# Designing a minibinder against the strands of LptE

A proline set within a β-strand marked this site on LptE, an LPS assembly lipoprotein from Azospirillum. Its ring and a neighbouring valine formed a small nonpolar patch among polar and charged side chains. Every structure here was computed, and every binding outcome is a prediction from a modelled interface, not a measurement.

Target sequence: MYGNLGANSIGTAELQQVEIGGIKDRYGQKLRNLLIDRFYADGRPAAPRYRLETVLTASEQKLSLQKDATATRAQLVVNAPYQLIDAATGAILFQANARSYISYNVLEQQYGALVTVENAYDRAILEISNEITTRVAAQLGRKL

Starting minibinder, 63 residues: SLSYAERRRRAARLVNMLAFMMRQGVPEAGLREYLRYAREDDEAAYRRALPMFREYIRRRRAQ

Backbone model:
Amino acid sequence: MYGNLGANSIGTAELQQVEIGGIKDRYGQKLRNLLIDRFYADGRPAAPRYRLETVLTASEQKLSLQKDATATRAQLVVNAPYQLIDAATGAILFQANARSYISYNVLEQQYGALVTVENAYDRAILEISNEITTRVAAQLGRKL
Amino acid sequence: SLSYAERRRRAARLVNMLAFMMRQGVPEAGLREYLRYAREDDEAAYRRALPMFREYIRRRRAQ
């Protein structure tokens, strides 16, 4: 059913020509796995014409405090700078920084509950993976 | 040889990413962590990138 990848899979064949570089850390490995799933959704990786280098960085920021300075809400800020590289020449074809901001309620974690830092990371990484996939597909489609 | 050319390409990738991270305002802690992983992967490439990092940090501390 390869031919059914029509208008909804912009640049799908070109995505298979991208070697996805390693991304350090546990959440970096999760991001890389999501990118693999997206880039190779409809087939096996081809011999690479491109390489994608990505770095994942994250920080947590307090958003709201009670009178005793206890945080009530926090924000996870995740950045993933990335570069699409010509595999033969090493030239940077384009580069950008994918960002995600996830807010969560610190006090509700006390109930075993509702949003954790781990959940916030997973959501951020999903958003980042979609952003990178979309932009790389668009860039490779234009260069054709 | 072919191995030399591959090492040069890998070193260039490290330097290019580090420079981009600096331009994006990645905090010093993030830059140091990236360099730590780079050293583990390819010490020669790390050594090539280190002067640029040291100069960047020196300029920021002088400000």

The binder's first helix laid Met17, Phe20 and Met21 around that proline, target Pro81, and both methionines also reached target Val55. Toward one end, binder Arg13 formed a salt bridge with target Glu53; at the other, binder Gln24 rested on target Asn97. From the second helix, Tyr34 met target Val55, while Tyr37 and Asp41 met target Lys24.

A script chose the swaps. Each variant was built from and compared with the reference, meaning the best design so far.

## The first helix and its neighbours

The first variant was R13K+Q24A+Y34K, and predicted binding worsened greatly. The original side chains had touched target Glu53, Asn97 and Val55, respectively. The variant could not be placed reliably, so its contacts offered no explanation.

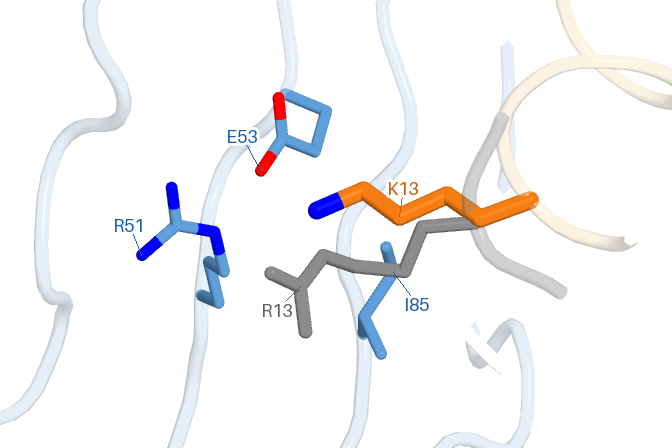
R13K laid onto the earlier pose, with the old side chain gray, the new one orange, and target Arg51, Glu53 and Ile85 blue. These views use one predicted model apiece and draw its polar contacts as dashes; the description keeps to bonds found in a majority of the models.

Under F20Y+E33K, predicted affinity fell steeply. Binder Phe20 had lain against target Pro81, Gln95 and Ala96, and tyrosine added a hydroxyl to that ring. Binder Glu33 had sat near the like charge of target Asp25, so lysine might have relieved a repulsion, but no dependable pose emerged to show it.

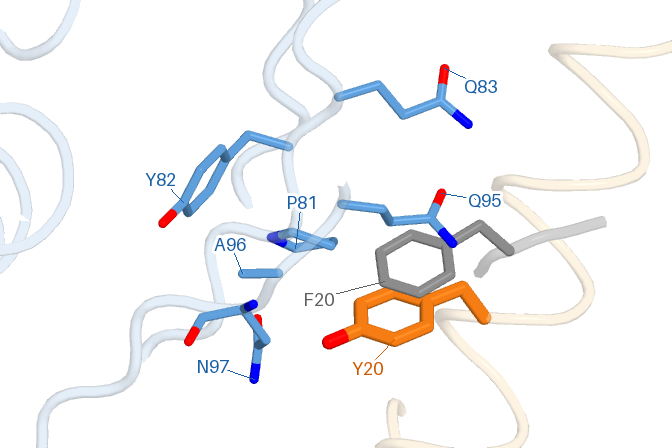
F20Y beside target Pro81, Gln95, Ala96 and Asn97.

R13K+M17S+F20M: modelled binding deteriorated sharply versus the reference. Binder Met17 had stretched across target Glu53, Val55, Pro81, Tyr82 and Gln83, a surface that small, polar serine probably could not cover. With binder Arg13 and Phe20 also replaced and the pose uncertain, no single swap could be blamed.

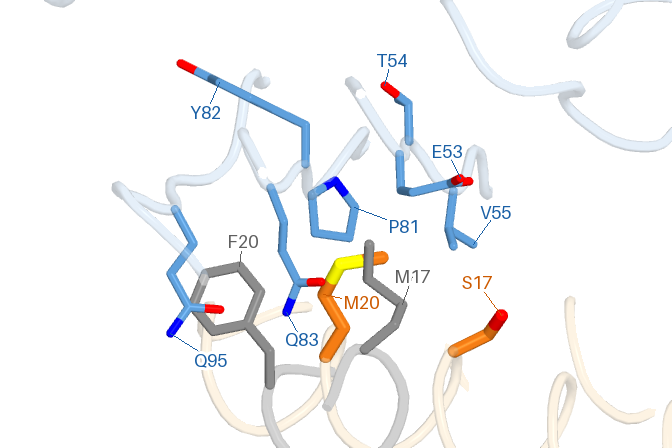
F20M and M17S near target Val55, Pro81, Gln83 and Gln95.

My read on the prediction for N16S+R32E: probably a large loss in affinity. Binder Asn16 had made a backbone hydrogen bond with target Gln83 and leaned on target Ile92; serine bonded to target Gln95 instead. Binder Arg13 shifted toward target Gln83 and Gly90, while binder position 32 had no lasting contact before or after. These mixed changes did not explain the loss.

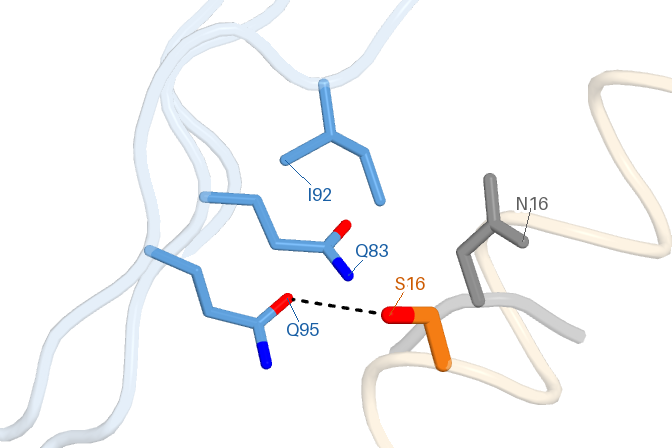
N16S among target Gln83, Ile92 and Gln95.

For R13H+M17R+D41E, the computed consequence was much weaker binding. The swaps altered the binder's salt-bridge partners for target Glu53 and Lys24, and put a charge where methionine had covered target Val55 and Pro81. Burying a charge is usually costly, though without a trustworthy pose that remained an inference.

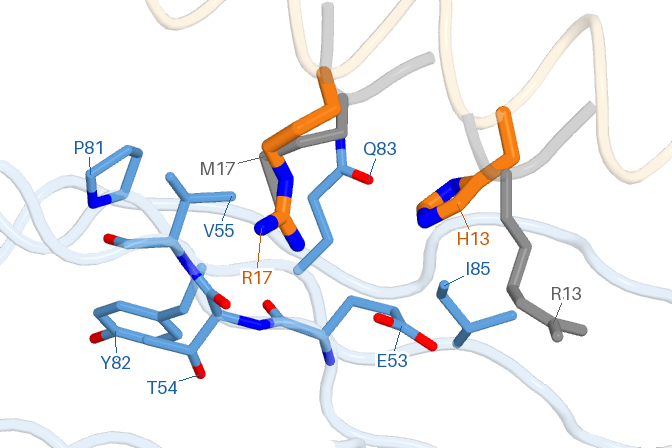
M17R and R13H laid onto the earlier pose, near target Glu53, Val55, Pro81 and Ile85.

## Both helices across the strands

Under N16A+Y37W, predicted affinity went up. Binder Trp37 kept tyrosine's contact with target Lys24 and also reached target Val55, plausibly because its larger ring covered more nonpolar surface. Binder Ala16 only grazed target Gln83, Ile92 and Gln95.

Binder Arg13 traded its salt bridge for backbone hydrogen bonds with target Gln83 and Gly90, and binder Arg9 bonded to the backbone of target Thr89. Those bonds had also appeared with N16S+R32E, so they did not guarantee a gain. Neither swap was tested alone, and both were carried forward in the new reference.

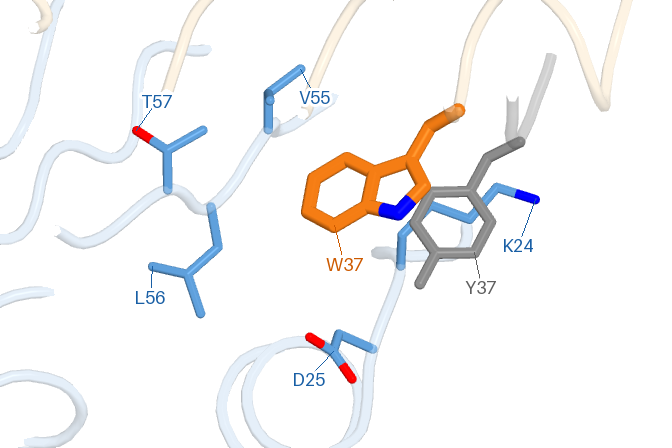
Y37W beside target Lys24, Val55 and Thr57.

F20Y+R23E: predicted binding fell far below the new reference. Binder Tyr20 kept the ring's contacts and added a hydrogen bond to the backbone of target Asn97. Binder position 23 lost its light touch on target Gln95, and binder Asp41 lost its salt bridge to target Lys24. A hydroxyl must shed water to enter an interface, and the new bond may not have repaid that cost.

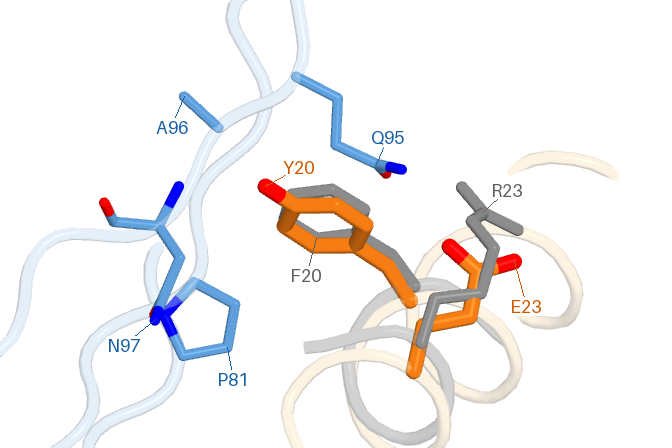
F20Y and R23E with target Pro81, Gln95, Ala96 and Asn97.

I read F20Y+V26Y as a probable large drop in computed affinity. Val26, in the binder's loop, had rested on target Asn79, and the bulkier variant found no reliable placement. Every variant containing F20Y had now fared badly, though always alongside another swap.

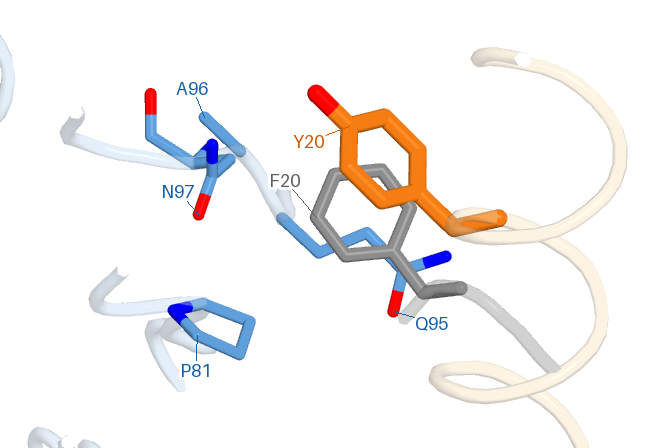
F20Y near target Pro81, Gln95, Ala96 and Asn97.

Next came R13K+Y34W, whose predicted binding was far worse. Binder Arg13 had lain over target Ile85 and Ile92 while bonding to the target backbone, and binder Tyr34 had touched target Val55. Lysine kept the charge but lacked arginine's flat, branched hydrogen-bonding tip, a possible cause that the unresolved pose could not confirm.

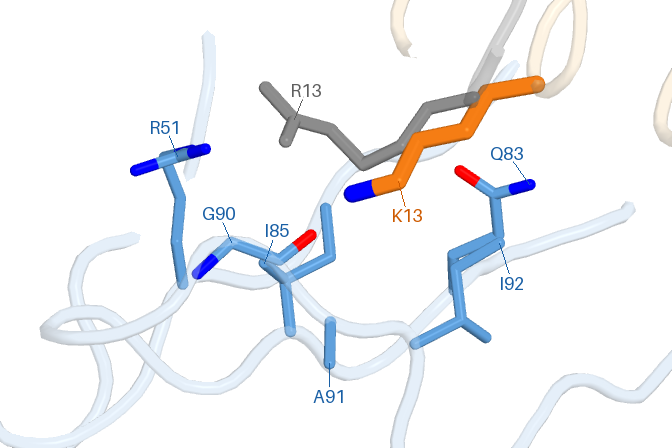
R13K laid onto the earlier pose, beside target Gln83, Ile85, Gly90 and Ile92.

Under R13S+F20G, expected affinity plunged. Serine lacked the reach of binder Arg13, and glycine removed the ring that had covered target Pro81. No credible complex emerged, but lost packing and glycine's tendency to loosen helices were both reasonable suspects.

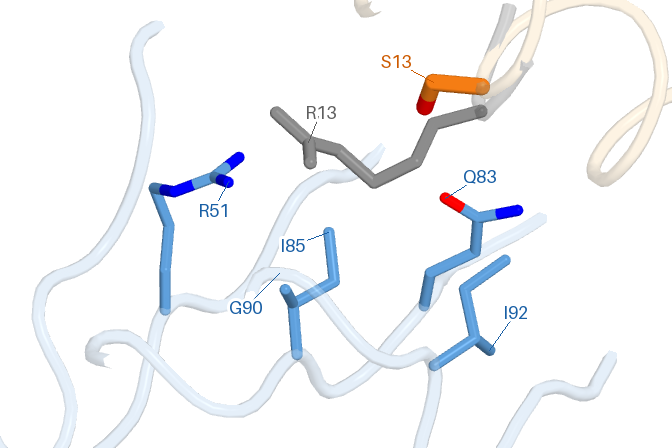
R13S near target Gln83, Ile85, Gly90 and Ile92.

R13I+A16Q: modelled binding deteriorated greatly against the reference. Binder Ile13 still touched target Ile85 and Gly90 but made none of arginine's hydrogen bonds, while binder Gln16 settled against target Ile92. Nonpolar contact alone may have been insufficient at position 13, although the larger residue at 16 could also have mattered.

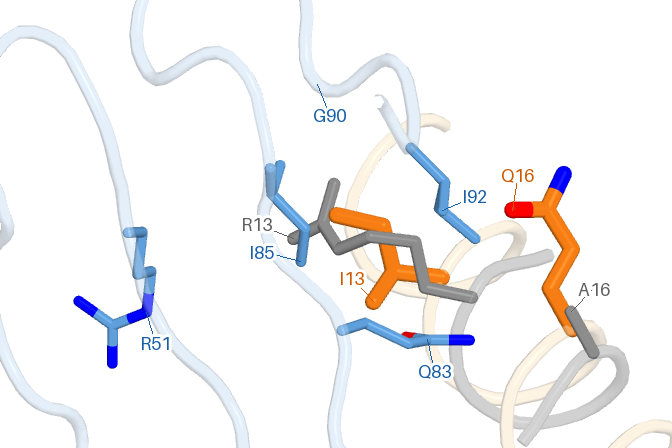
R13I and A16Q with target Ile85, Gly90 and Ile92.

## The binder's turn and the rim of the site

The prediction for P27Q+D41S pointed to a heavy loss in affinity. Binder Pro27 had brushed target Ser59 and Asn79, whereas glutamine hydrogen-bonded to target Ser59 and Gln61. Binder Ser41 gave up the salt bridge with target Lys24. That loss, or a loop loosened by removing proline, may have outweighed the new bonds.

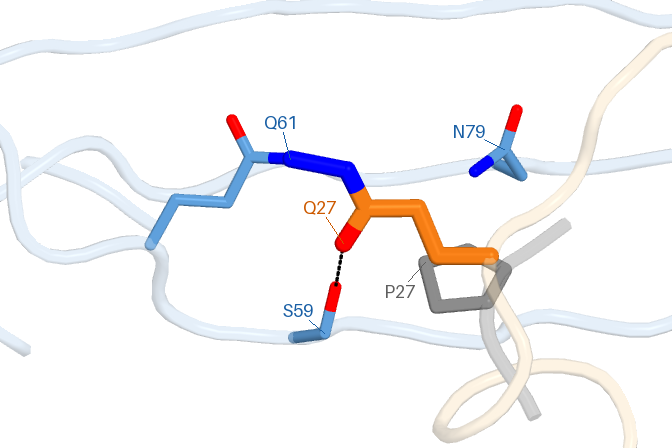
P27Q beside target Ser59, Gln61 and Asn79.

With G30S+E40R, the result was much poorer predicted binding. Binder Ser30 pressed on target Thr57, which glycine had only skimmed. Binder Arg40 lost glutamate's faint contact with target Lys24, and the neighbouring salt bridge from binder Asp41 disappeared. Crowding at 30 or an added positive charge near that lysine could have been responsible.

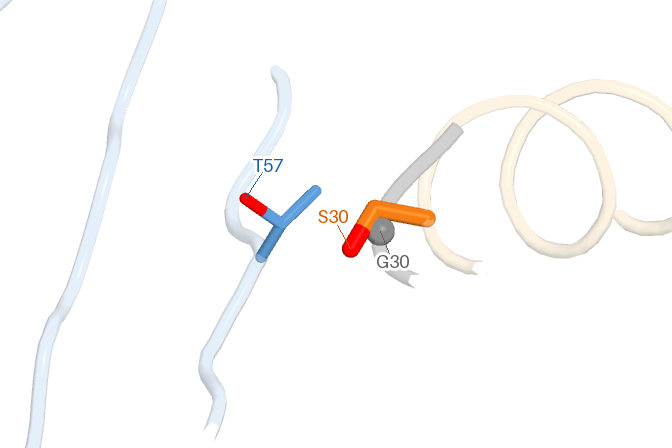
G30S next to target Thr57.

Under R13H+Q24Y, computed affinity went far down. Histidine was probably too short to reproduce arginine's bonds, and tyrosine replaced a glutamine that had touched target Asn97 and made a backbone hydrogen bond with target Arg99. Where the new side chains sat remained uncertain.

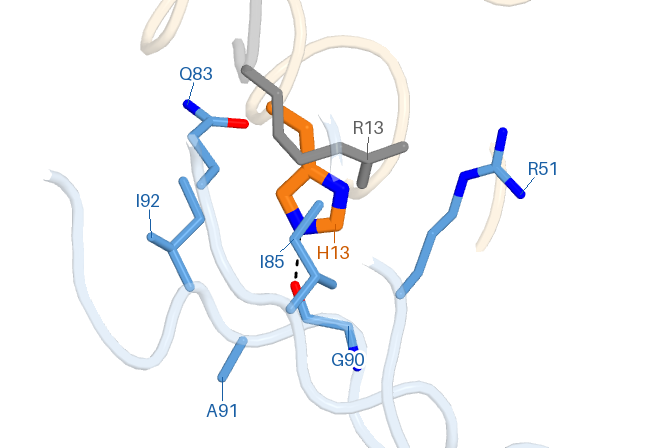
R13H among target Gln83, Ile85, Gly90 and Ile92.

Q24H+P27T: predicted binding dropped far beneath the reference. These swaps flanked the binder's turn, where the old residues had faced target Asn97 and Arg99 on one side and target Ser59 and Asn79 on the other. No dependable pose was available to explain the result.

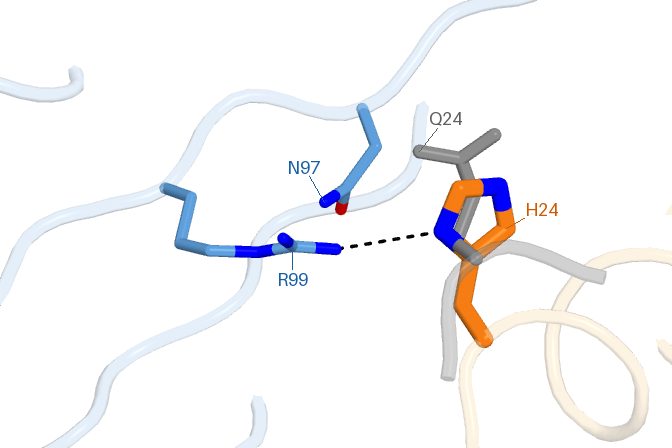
Q24H beside target Asn97 and Arg99.

My read on L2M+Q24E+A38V: probably a gain in modelled affinity. Binder Glu24 kept glutamine's contacts, then added a hydrogen bond to target Asn97 and a salt bridge with target Arg99. Glutamate offered nearly the same shape with a complementary charge, which suited this edge of the site.

Binder positions 2 and 38 had no persistent target contact before or after, but their swaps could have acted through the fold, so the gain belonged to the set. It came despite the loss of the salt bridge between binder Asp41 and target Lys24, suggesting that this bridge alone did not explain earlier losses. All three swaps were carried into the new reference.

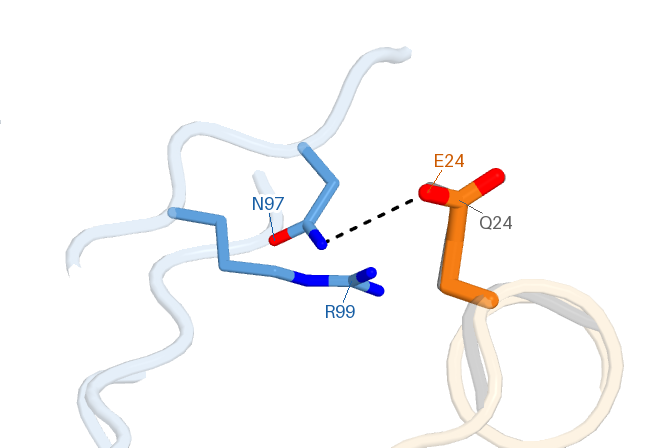
Q24E beside target Asn97 and Arg99.

For A16S+M17Q+R23K, the predicted consequence was far weaker binding. Binder Ala16 and Arg23 had made only glancing contacts, whereas binder Met17 had covered target Val55, Pro81, Tyr82 and Gln83. A polar amide on that patch was a plausible cause, consistent with the serine and arginine variants, but the pose was too uncertain to tell.

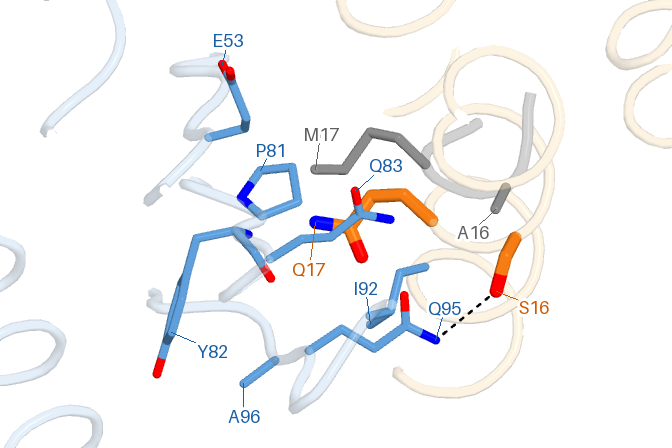
M17Q and A16S near target Pro81, Tyr82, Gln83 and Ile92.

Under E24R+G30D, predicted affinity fell sharply. Binder Arg24 lost all of glutamate's contacts, as might be expected of a positive charge facing target Arg99. Binder Asp30 hydrogen-bonded to target Asn79, but binder Phe20 left target Pro81, and binder Arg9 and Arg13 lost their bonds to target Thr89 and Gly90. The disturbance apparently ran the length of the first helix.

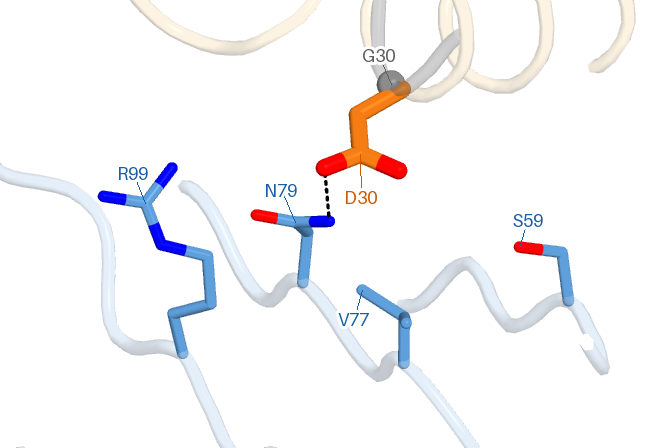
G30D with the old binder laid onto the new pose, near target Ser59, Val77, Asn79 and Arg99.

R23Y+G25Q: modelled binding held about steady versus the reference. Binder Arg23 and Gly25 had only brushed target Gln95 and Arg99, and neither replacement kept a stable contact. Little seemed to be at stake there, and the swaps were not carried forward.

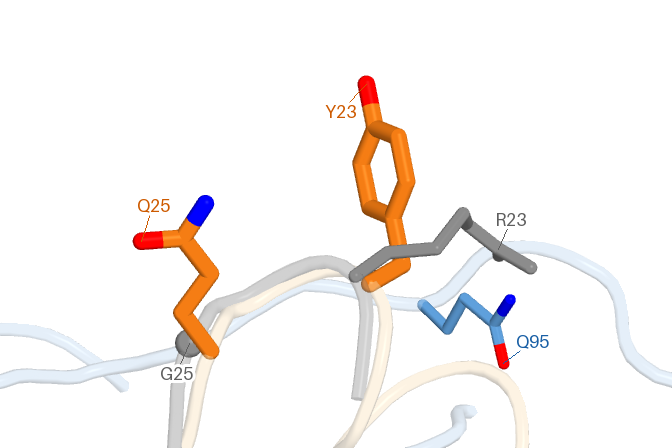
R23Y and G25Q with target Gln95.

## The whole interface

The best design combined L2M+N16A+Q24E+Y37W+A38V and was predicted to bind far better than the start, with a confidently modelled interface.

Final sequence: SMSYAERRRRAARLVAMLAFMMREGVPEAGLREYLRWVREDDEAAYRRALPMFREYIRRRRAQ

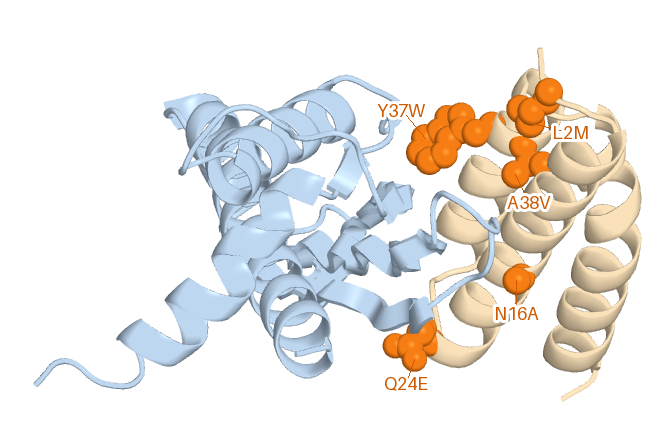
The final complex, with the target pale blue, the binder pale orange and the side chains that differ from the start as orange spheres.

The predictions favored a nonpolar centre over target Val55 and Pro81, supplied by binder Met17, Phe20 and Met21, with aromatic Tyr34 and Trp37 alongside. At one end they favored binder Arg13, lying over target Ile85 and Ile92 and, like binder Arg9, bonding to the backbone of a target loop. At the other they favored an acid, binder Glu24, facing target Asn97 and Arg99. Small residues at binder positions 16 and 30 and proline at 27 accompanied this arrangement, while 23 and 25 tolerated the swaps tried.

Because swaps always came in groups, the warnings for individual binder positions remained inferences. The predictions disfavored replacing Arg13, making position 17 polar, altering the Phe20 ring, and putting an aromatic or positive side chain at 24. They also gave no reason to chase extra hydrogen bonds at the rim at the expense of the central packing.